# Side-chain changes in a minibinder against a DUF3253 protein

The target is a DUF3253 domain-containing protein from Hyphomicrobiales, and the sequence used may represent one domain of it.

Target sequence: MSENENDIEEVSDAPDPDLHQKIMQLARERGASKSLCPSEVARAIGGKDEKVWRQHMKPIRAQAVAMALAGEIEIRRKGKPVDPQDFKGVYRITLPSSNS

The site spans helices, strands and loops of the target. It is rich in basic residues, including Arg30, Lys34, Arg43, Arg54, Arg77, Lys78 and Arg92, with nonpolar surface at Trp53, Met57 and Val90. The starting design is a 76-residue minibinder that faces this site with its second and third helices.

Starting sequence: QSEEEIEREIRREARSLAREFFRIIRNGESTEEMKRFKERFEDFLDYIRELFPDPPYEAMDRFSRLSNLLEDAMDQ

This is the structural model for those sequences.
Amino acid sequence: MSENENDIEEVSDAPDPDLHQKIMQLARERGASKSLCPSEVARAIGGKDEKVWRQHMKPIRAQAVAMALAGEIEIRRKGKPVDPQDFKGVYRITLPSSNS
Amino acid sequence: QSEEEIEREIRREARSLAREFFRIIRNGESTEEMKRFKERFEDFLDYIRELFPDPPYEAMDRFSRLSNLLEDAMDQ
């Protein structure tokens, strides 16, 4: 079964380097001890109109998962890191824990 | 269950959470109490999200601003 590597399978929301950079920028602005809500990323991209910014929520989630798997951020629920590939519900984005 | 009744219940709980937010800020509650309250926020948002296939993003965004304020206060 050949697969969907050509392009966009999900409603033309291809990976976006600006989205990656926006997530990192906003997470850094929150600081190491604080978290970022995905809707803040969506509003930074789509503006104040909810009908516009809410369209970014799914692409943001997909991007956040990829970034968490790459170790660039963490996805947290209720203050605890979760498995980026196995979680449901609301989440927040943090910088990675610097515990080595 | 009508969507209007669910929405009314959500608004009622949101007002209750907002009222408690201001009480915590006014009283200068401990960091631990602020963390517990943030967990109530997330429990509430999880509840709403599970009720709707398309979450009520407007309401969730309003609460994210309050949650940010709590985090900012805890860092003081």

All structures and outcomes here are computed, and none is measured by experiment. Each round applies changes to the binder that is then the running best and compares the variant with it.

## Round 1: Leu51Ala/Ser67Val

Binder Leu51, in helix 2, has no steady target contact, while Ser67, in helix 3, grazes target Arg92. The variant ranks higher and becomes the running best. Val67 now packs against Arg92, although binder Glu71 loses its salt bridge to that arginine. Valine plausibly suits the arginine's aliphatic stem, but Ala51, still out of contact, may also contribute.

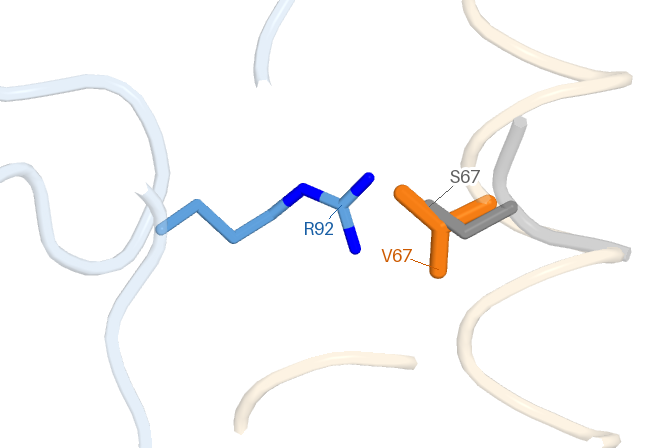
Ser67Val beside target Arg92, with the old side chain gray, the new one orange and target residues blue. The close-ups each come from a single predicted structure, whose polar contacts are dashed; only those that persist from model to model count as bonds in the text.

## Round 2: Leu45Gln/Tyr57Ala

Binder Leu45 rests on target Val90, and Tyr57 lies against target Glu50, Trp53, Arg54 and Met57. Predicted affinity falls sharply, and the changes are discarded. No reliable binding arrangement emerges, probably because a polar amide and a small methyl group replace nonpolar packing in separate patches.

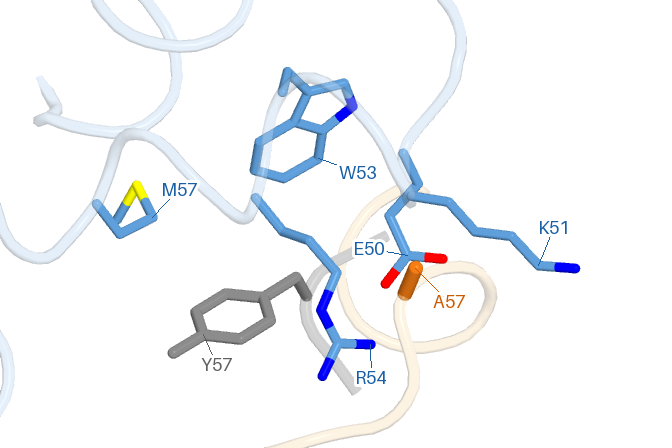
Tyr57Ala overlaid on the earlier pose, near target Trp53, Arg54 and Met57.

## Round 3: Asp46Leu/Asn68Arg

Binder Asp46 forms a salt bridge with target Arg77 and a hydrogen bond to the Val90 backbone. Binder Asn68 touches target Arg30 and hydrogen-bonds to Glu40 and Arg92. The pair comes out far behind in the prediction, with no dependable placement. Leucine cannot reproduce aspartate's polar bonds, and an arginine among target arginines may be repelled.

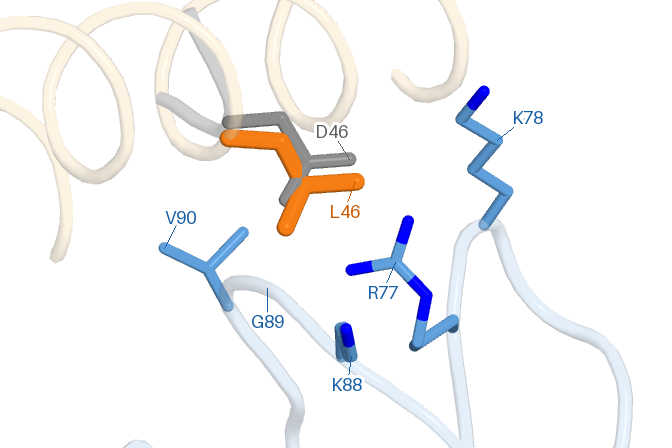
Asp46Leu overlaid on the earlier pose, near target Arg77, Lys78 and Val90.

## Round 4: Glu42Tyr/Asp46Ala/Asp72Glu/Asp75Tyr

In the binder's helix 2, Glu42 hydrogen-bonds to the backbone of target Lys78, and Asp46 engages target Arg77 and Val90. In helix 3, Asp72 pairs with target Arg30 and Lys34, and Asp75 contacts target Ser33 and Lys34. This variant ranks far lower, and its position is uncertain. Removing several carboxylates opposite a basic surface is a likely cause, though no single change is isolated.

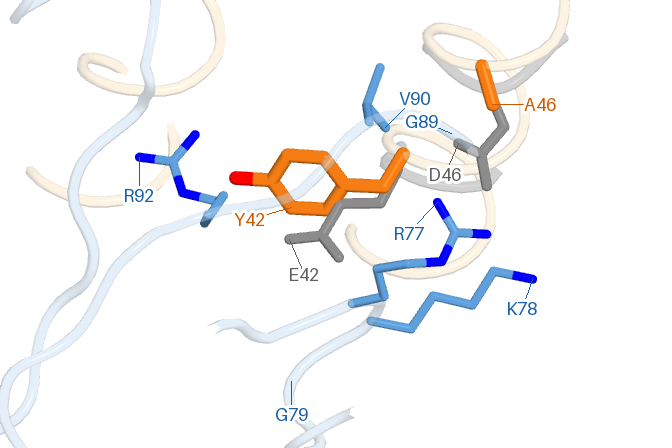
Asp46Ala and Glu42Tyr overlaid on the earlier pose, near target Arg77, Lys78 and Val90.

## Round 5: Glu42Arg/Glu71Pro

Binder Glu42 contacts target Lys78, while Glu71 pairs with target Arg30, touches Lys34 and hydrogen-bonds to Ser35. A large fall in predicted affinity follows, without a convincing complex. Proline removes the carboxylate and may distort helix 3, and arginine would bring positive charge beside a lysine.

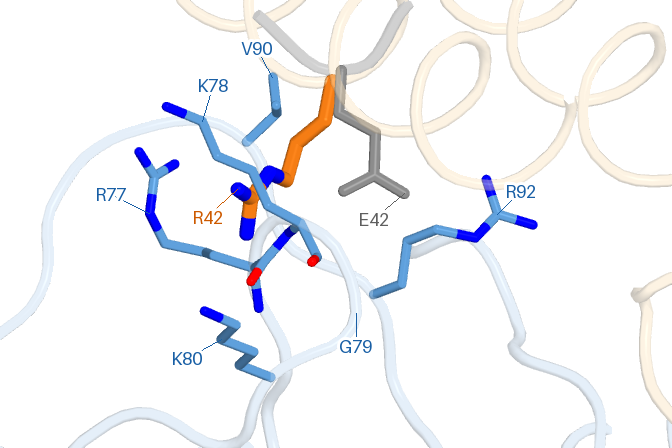
Glu42Arg overlaid on the earlier pose, near target Arg77, Lys78 and Gly79.

## Round 6: Asp43Glu/Met60Ala

Binder Asp43 makes a salt bridge with target Lys78, and Met60 only brushes target Val90. The variant ranks much lower and cannot be placed reliably. These contacts do not readily explain so large a loss. The longer acid may fit poorly, or methionine may support the binder's own packing.

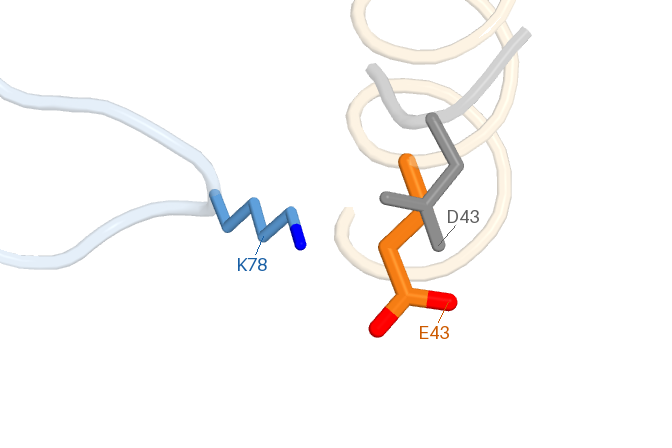
Asp43Glu beside target Lys78.

## Round 7: Lys35Ala/Glu42Leu/Asp54Glu/Asp75Ala

Binder Lys35 has no lasting target contact. Glu42 meets target Lys78, the loop residue Asp54 pairs with target Arg54, and Asp75 bonds to target Ser33 and Lys34. Predicted affinity rises, and all four changes are carried forward.

Leu42 lies against target Lys78 without the backbone hydrogen bond, Glu54 keeps the salt bridge, and Ala75 scarcely reaches its former partners. Leucine may suit the lysine's hydrocarbon stem, and the alanines may stabilize their helices, but the credit cannot be divided.

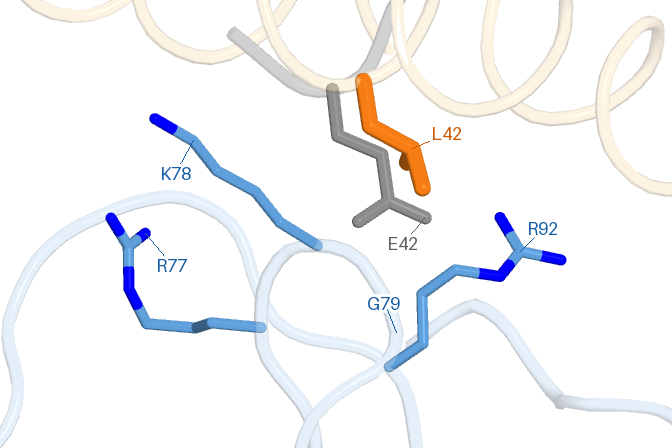
Glu42Leu near target Arg77, Lys78, Gly79 and Arg92.

## Round 8: Leu45Val/Arg49Tyr/Glu71Asp/Asp72Thr

Binder Leu45 and Arg49 cover target Val90, with Arg49 also reaching target Gly89. Binder Glu71 and Asp72 engage target Arg30 and Lys34, and Glu71 bonds to target Ser35. The combination comes out far behind in the prediction, leaving the binding mode unresolved. Shorter side chains may fail to reach their partners, and threonine cannot form salt bridges.

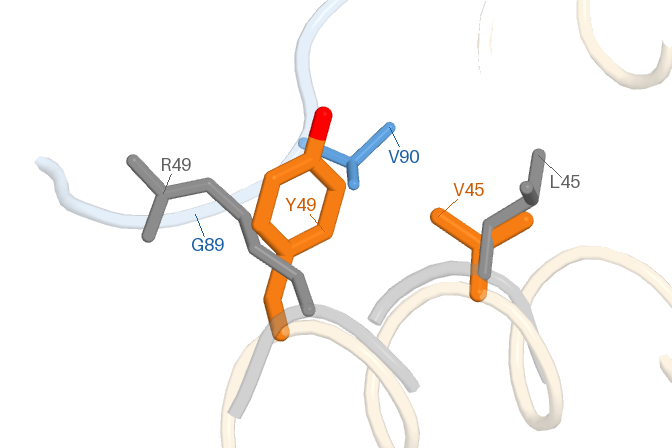
Arg49Tyr and Leu45Val overlaid on the earlier pose, beside target Gly89 and Val90.

## Round 9: Asp43Asn/Val67Ala

Binder Asp43 pairs with target Lys78, and Val67 leans on target Arg92. Predicted affinity falls steeply, and no trustworthy pose remains. Asparagine keeps roughly the shape of aspartate without its charge, while alanine offers less packing surface than valine. Either loss could be responsible.

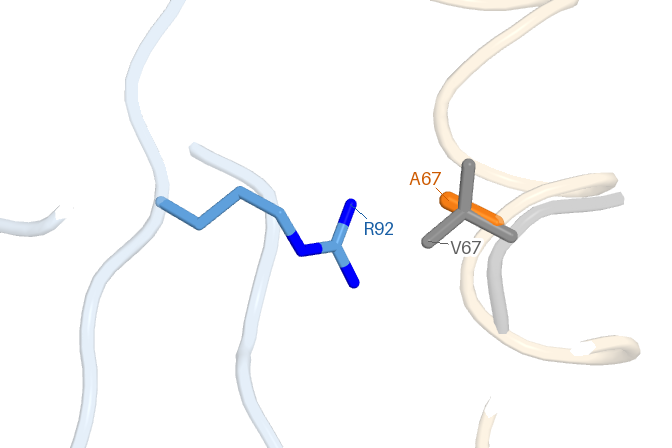
Val67Ala beside target Arg92.

## Round 10: Leu42Phe/Asp43Leu/Glu58Asp/Glu71Ala

Binder Leu42 and Asp43 contact target Lys78, Glu58 sits by the like-charged target Glu50, and Glu71 engages target Arg30, Lys34 and Ser35. The design ranks far lower than the running best, with no clear docking position. Losing the acids at positions 43 and 71 probably matters, although the other changes may add to the cost.

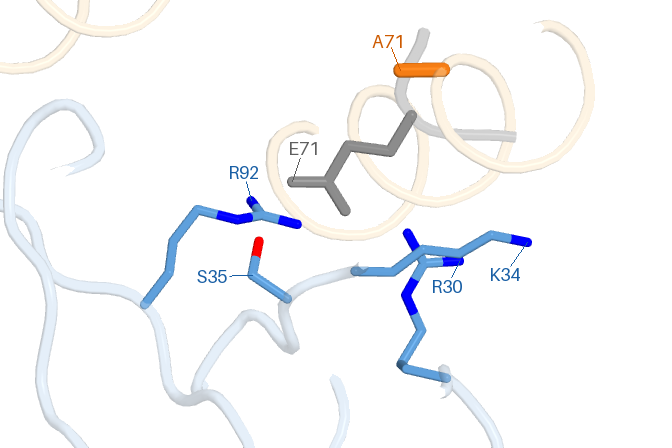
Glu71Ala overlaid on the earlier pose, near target Arg30, Lys34, Ser35 and Arg92.

## Round 11: Leu45Ala/Asp72Glu

Binder Leu45 touches target Val90, and Asp72 forms salt bridges with target Arg30 and Lys34. In the prediction this pair comes out far behind, and its contacts cannot be read reliably. Alanine may leave Val90 uncovered, while glutamate preserves the charge but may misplace it.

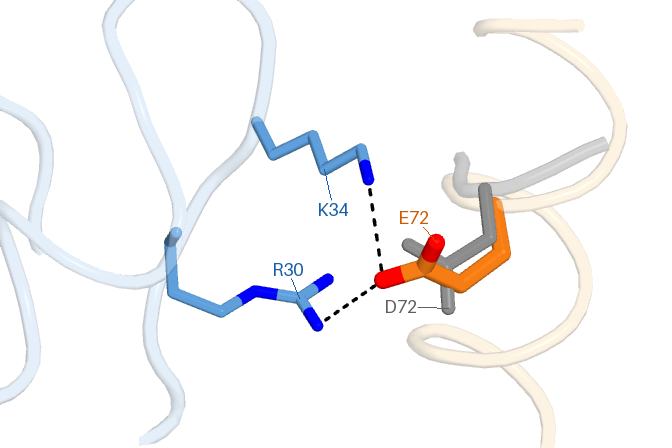
Asp72Glu beside target Arg30 and Lys34.

## Round 12: Glu58Trp/Asp61Val

Binder Glu58 lies against target Glu50. Nearby, binder Asp61 hydrogen-bonds to target Ser39, touches Trp53 and pairs with Arg43. Predicted affinity falls a long way, with no well-defined complex. Any relief of repulsion at position 58 seems outweighed by tryptophan's bulk or the loss of aspartate's polar bonds.

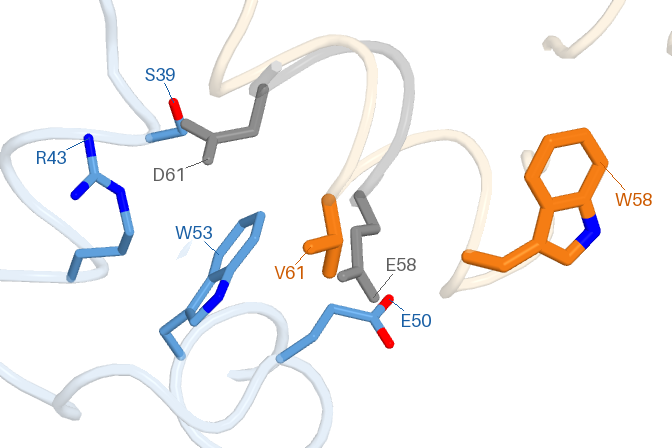
Asp61Val and Glu58Trp overlaid on the earlier pose, near target Ser39, Arg43, Glu50 and Trp53.

## Round 13: Ile10Val/Ala18Thr

Binder Ile10 and Ala18 belong to helix 1 and make no steady contact with the target. The variant comes out ahead in the prediction and is the new running best. Neither new residue gains a contact, so the interface does not explain the result. An effect on the binder's fold is possible.

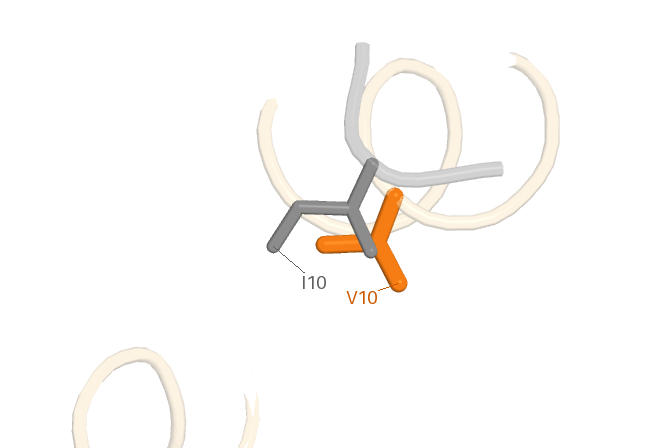
Ile10Val, with no target residue close enough to draw.

## Round 14: Phe41Ile/Leu69Ala

Binder Phe41, in helix 2, and Leu69, in helix 3, have no persistent target partners. The design ranks higher, and both changes are kept. The smaller replacements also stay out of contact. They may adjust how the helices sit together, but the contacts offer no evidence for this.

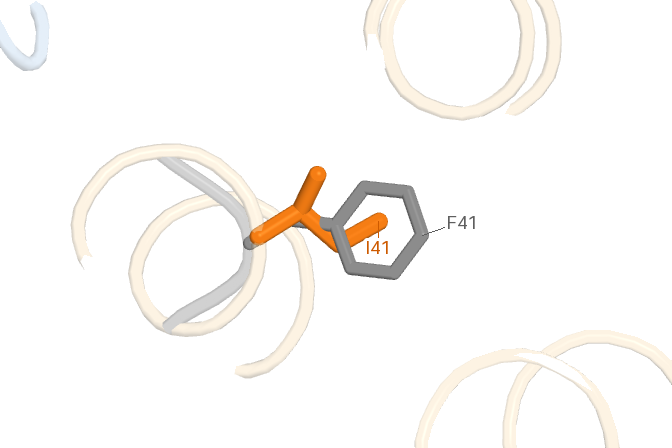
Phe41Ile, with no target residue near enough to show.

## Round 15: Leu42Ala/Tyr57Phe

Binder Leu42 rests against target Lys78, and Tyr57 spans target Glu50, Trp53, Arg54 and Met57. The variant ranks much lower, without a credible pose. Keeping an aromatic ring is not enough in this combination: the cost may lie in the missing hydroxyl, the reduced packing at position 42, or both.

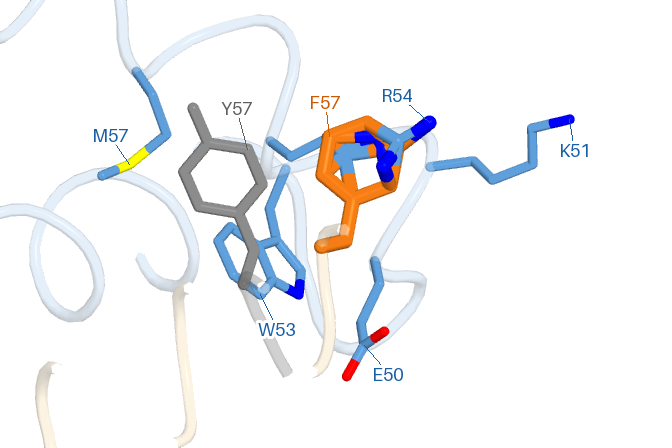
Tyr57Phe near target Glu50, Trp53, Arg54 and Met57.

## Round 16: Glu54Tyr/Asp61Glu

In the running best, Glu54 no longer has a steady target contact, while Asp61 still meets target Ser39, Arg43 and Trp53. Predicted affinity falls sharply. The binder adopts a different pose, in which Glu61 pairs with target Lys51 and Tyr54 has no stable partner. The original site may require aspartate's shorter reach, although the loop change could also drive the shift.

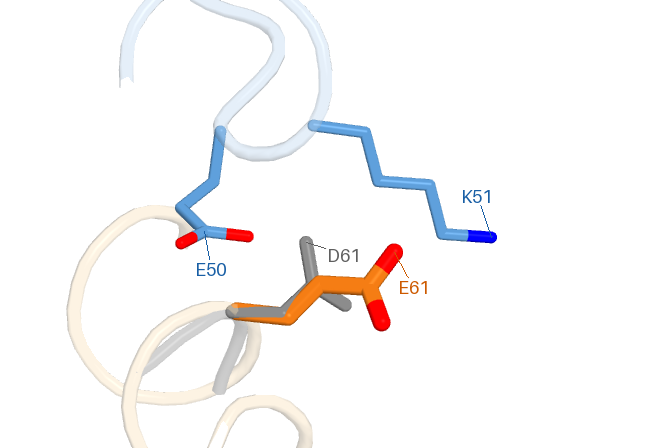
Asp61Glu near target Glu50 and Lys51, with the old binder overlaid on the new pose.

## Round 17: Leu45Gln/Asp61Asn/Asn68Ser/Asp72His

Binder Leu45 covers target Val90, and Asn68 hydrogen-bonds to target Glu40 and Arg92. Binder Asp61 pairs with target Arg43, as Asp72 does with target Arg30 and Lys34. These changes come out far behind in the prediction, and no placement is secure. Lost charges, a shorter hydrogen-bonding side chain and weaker nonpolar packing are all plausible causes.

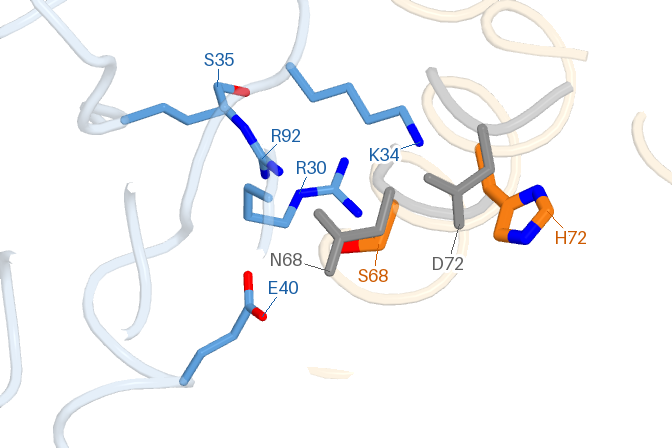
Asn68Ser and Asp72His overlaid on the earlier pose, near target Arg30, Lys34, Glu40 and Arg92.

## Round 18: Ala35Lys/Leu42Glu/Arg65Gln/Val67Ala

Binder Ala35 has no regular target contact, Leu42 lies on target Lys78, Arg65 is near the like-charged target Arg43, and Val67 meets target Arg92. The variant ranks far lower, with its pose in doubt. Positions 35 and 42 revert to their starting residues, and Val67Ala recurs from round 9. Reduced packing is a reasonable inference, but the effect of Arg65Gln cannot be separated.

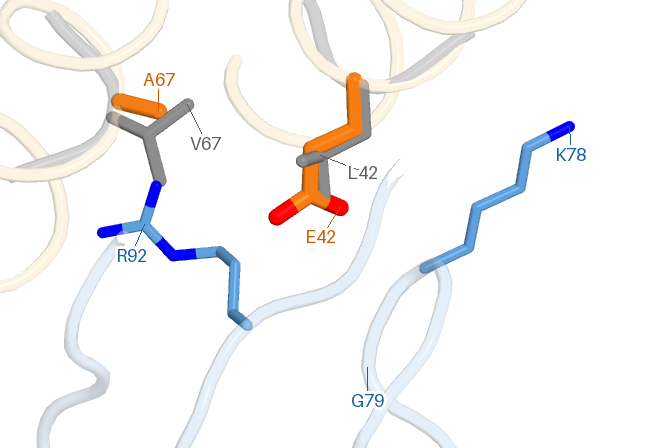
Leu42Glu and Val67Ala overlaid on the earlier pose, near target Lys78, Gly79 and Arg92.

## The final design

The best design overall comes from round 14 and carries the changes of rounds 1, 7, 13 and 14. It ranks far higher than the start, and its interface is predicted with confidence.

Final sequence: QSEEEIEREVRREARSLTREFFRIIRNGESTEEMARFKERILDFLDYIREAFPEPPYEAMDRFSRLVNALEDAMAQ

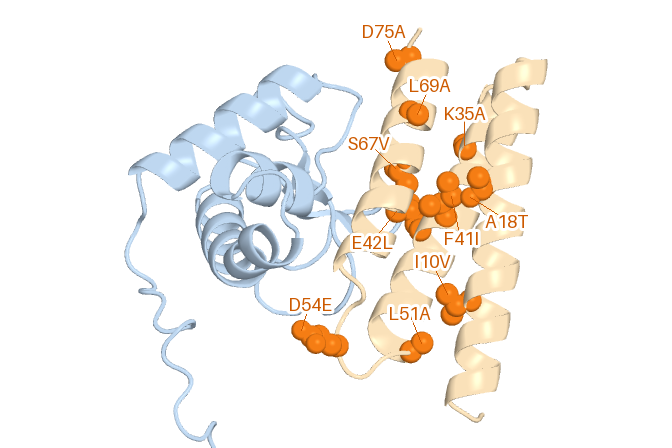
The final complex, with the target pale blue, the binder pale orange and side chains that differ from the start as orange spheres.

## What the target wants from a binder

The predictions favor acids facing the target's basic residues: Asp43 and Asp46 at target Lys78 and Arg77, Asp61 at target Arg43, and Glu71 and Asp72 around target Arg30 and Lys34. Binder Asn68 adds hydrogen bonds to target Glu40 and Arg92. Some starting acids are dispensable, since those at positions 42 and 75 are absent from the best design.

For packing, the predictions favor Leu45 and Arg49 over target Val90, Tyr57 on the target patch around Trp53, and the aliphatic Leu42 and Val67 against target Lys78 and Arg92. Changes outside the interface can also raise predicted affinity.

The predictions disfavor variants that neutralize the retained acids, shrink the packing residues, add positive charge opposite basic residues or put proline in helix 3. Even exchanges between aspartate and glutamate at binder positions 43, 61, 71 and 72 occur only in much lower-ranking designs, which suggests that reach matters along with charge. Because every round combines changes, each of these positional preferences remains an inference.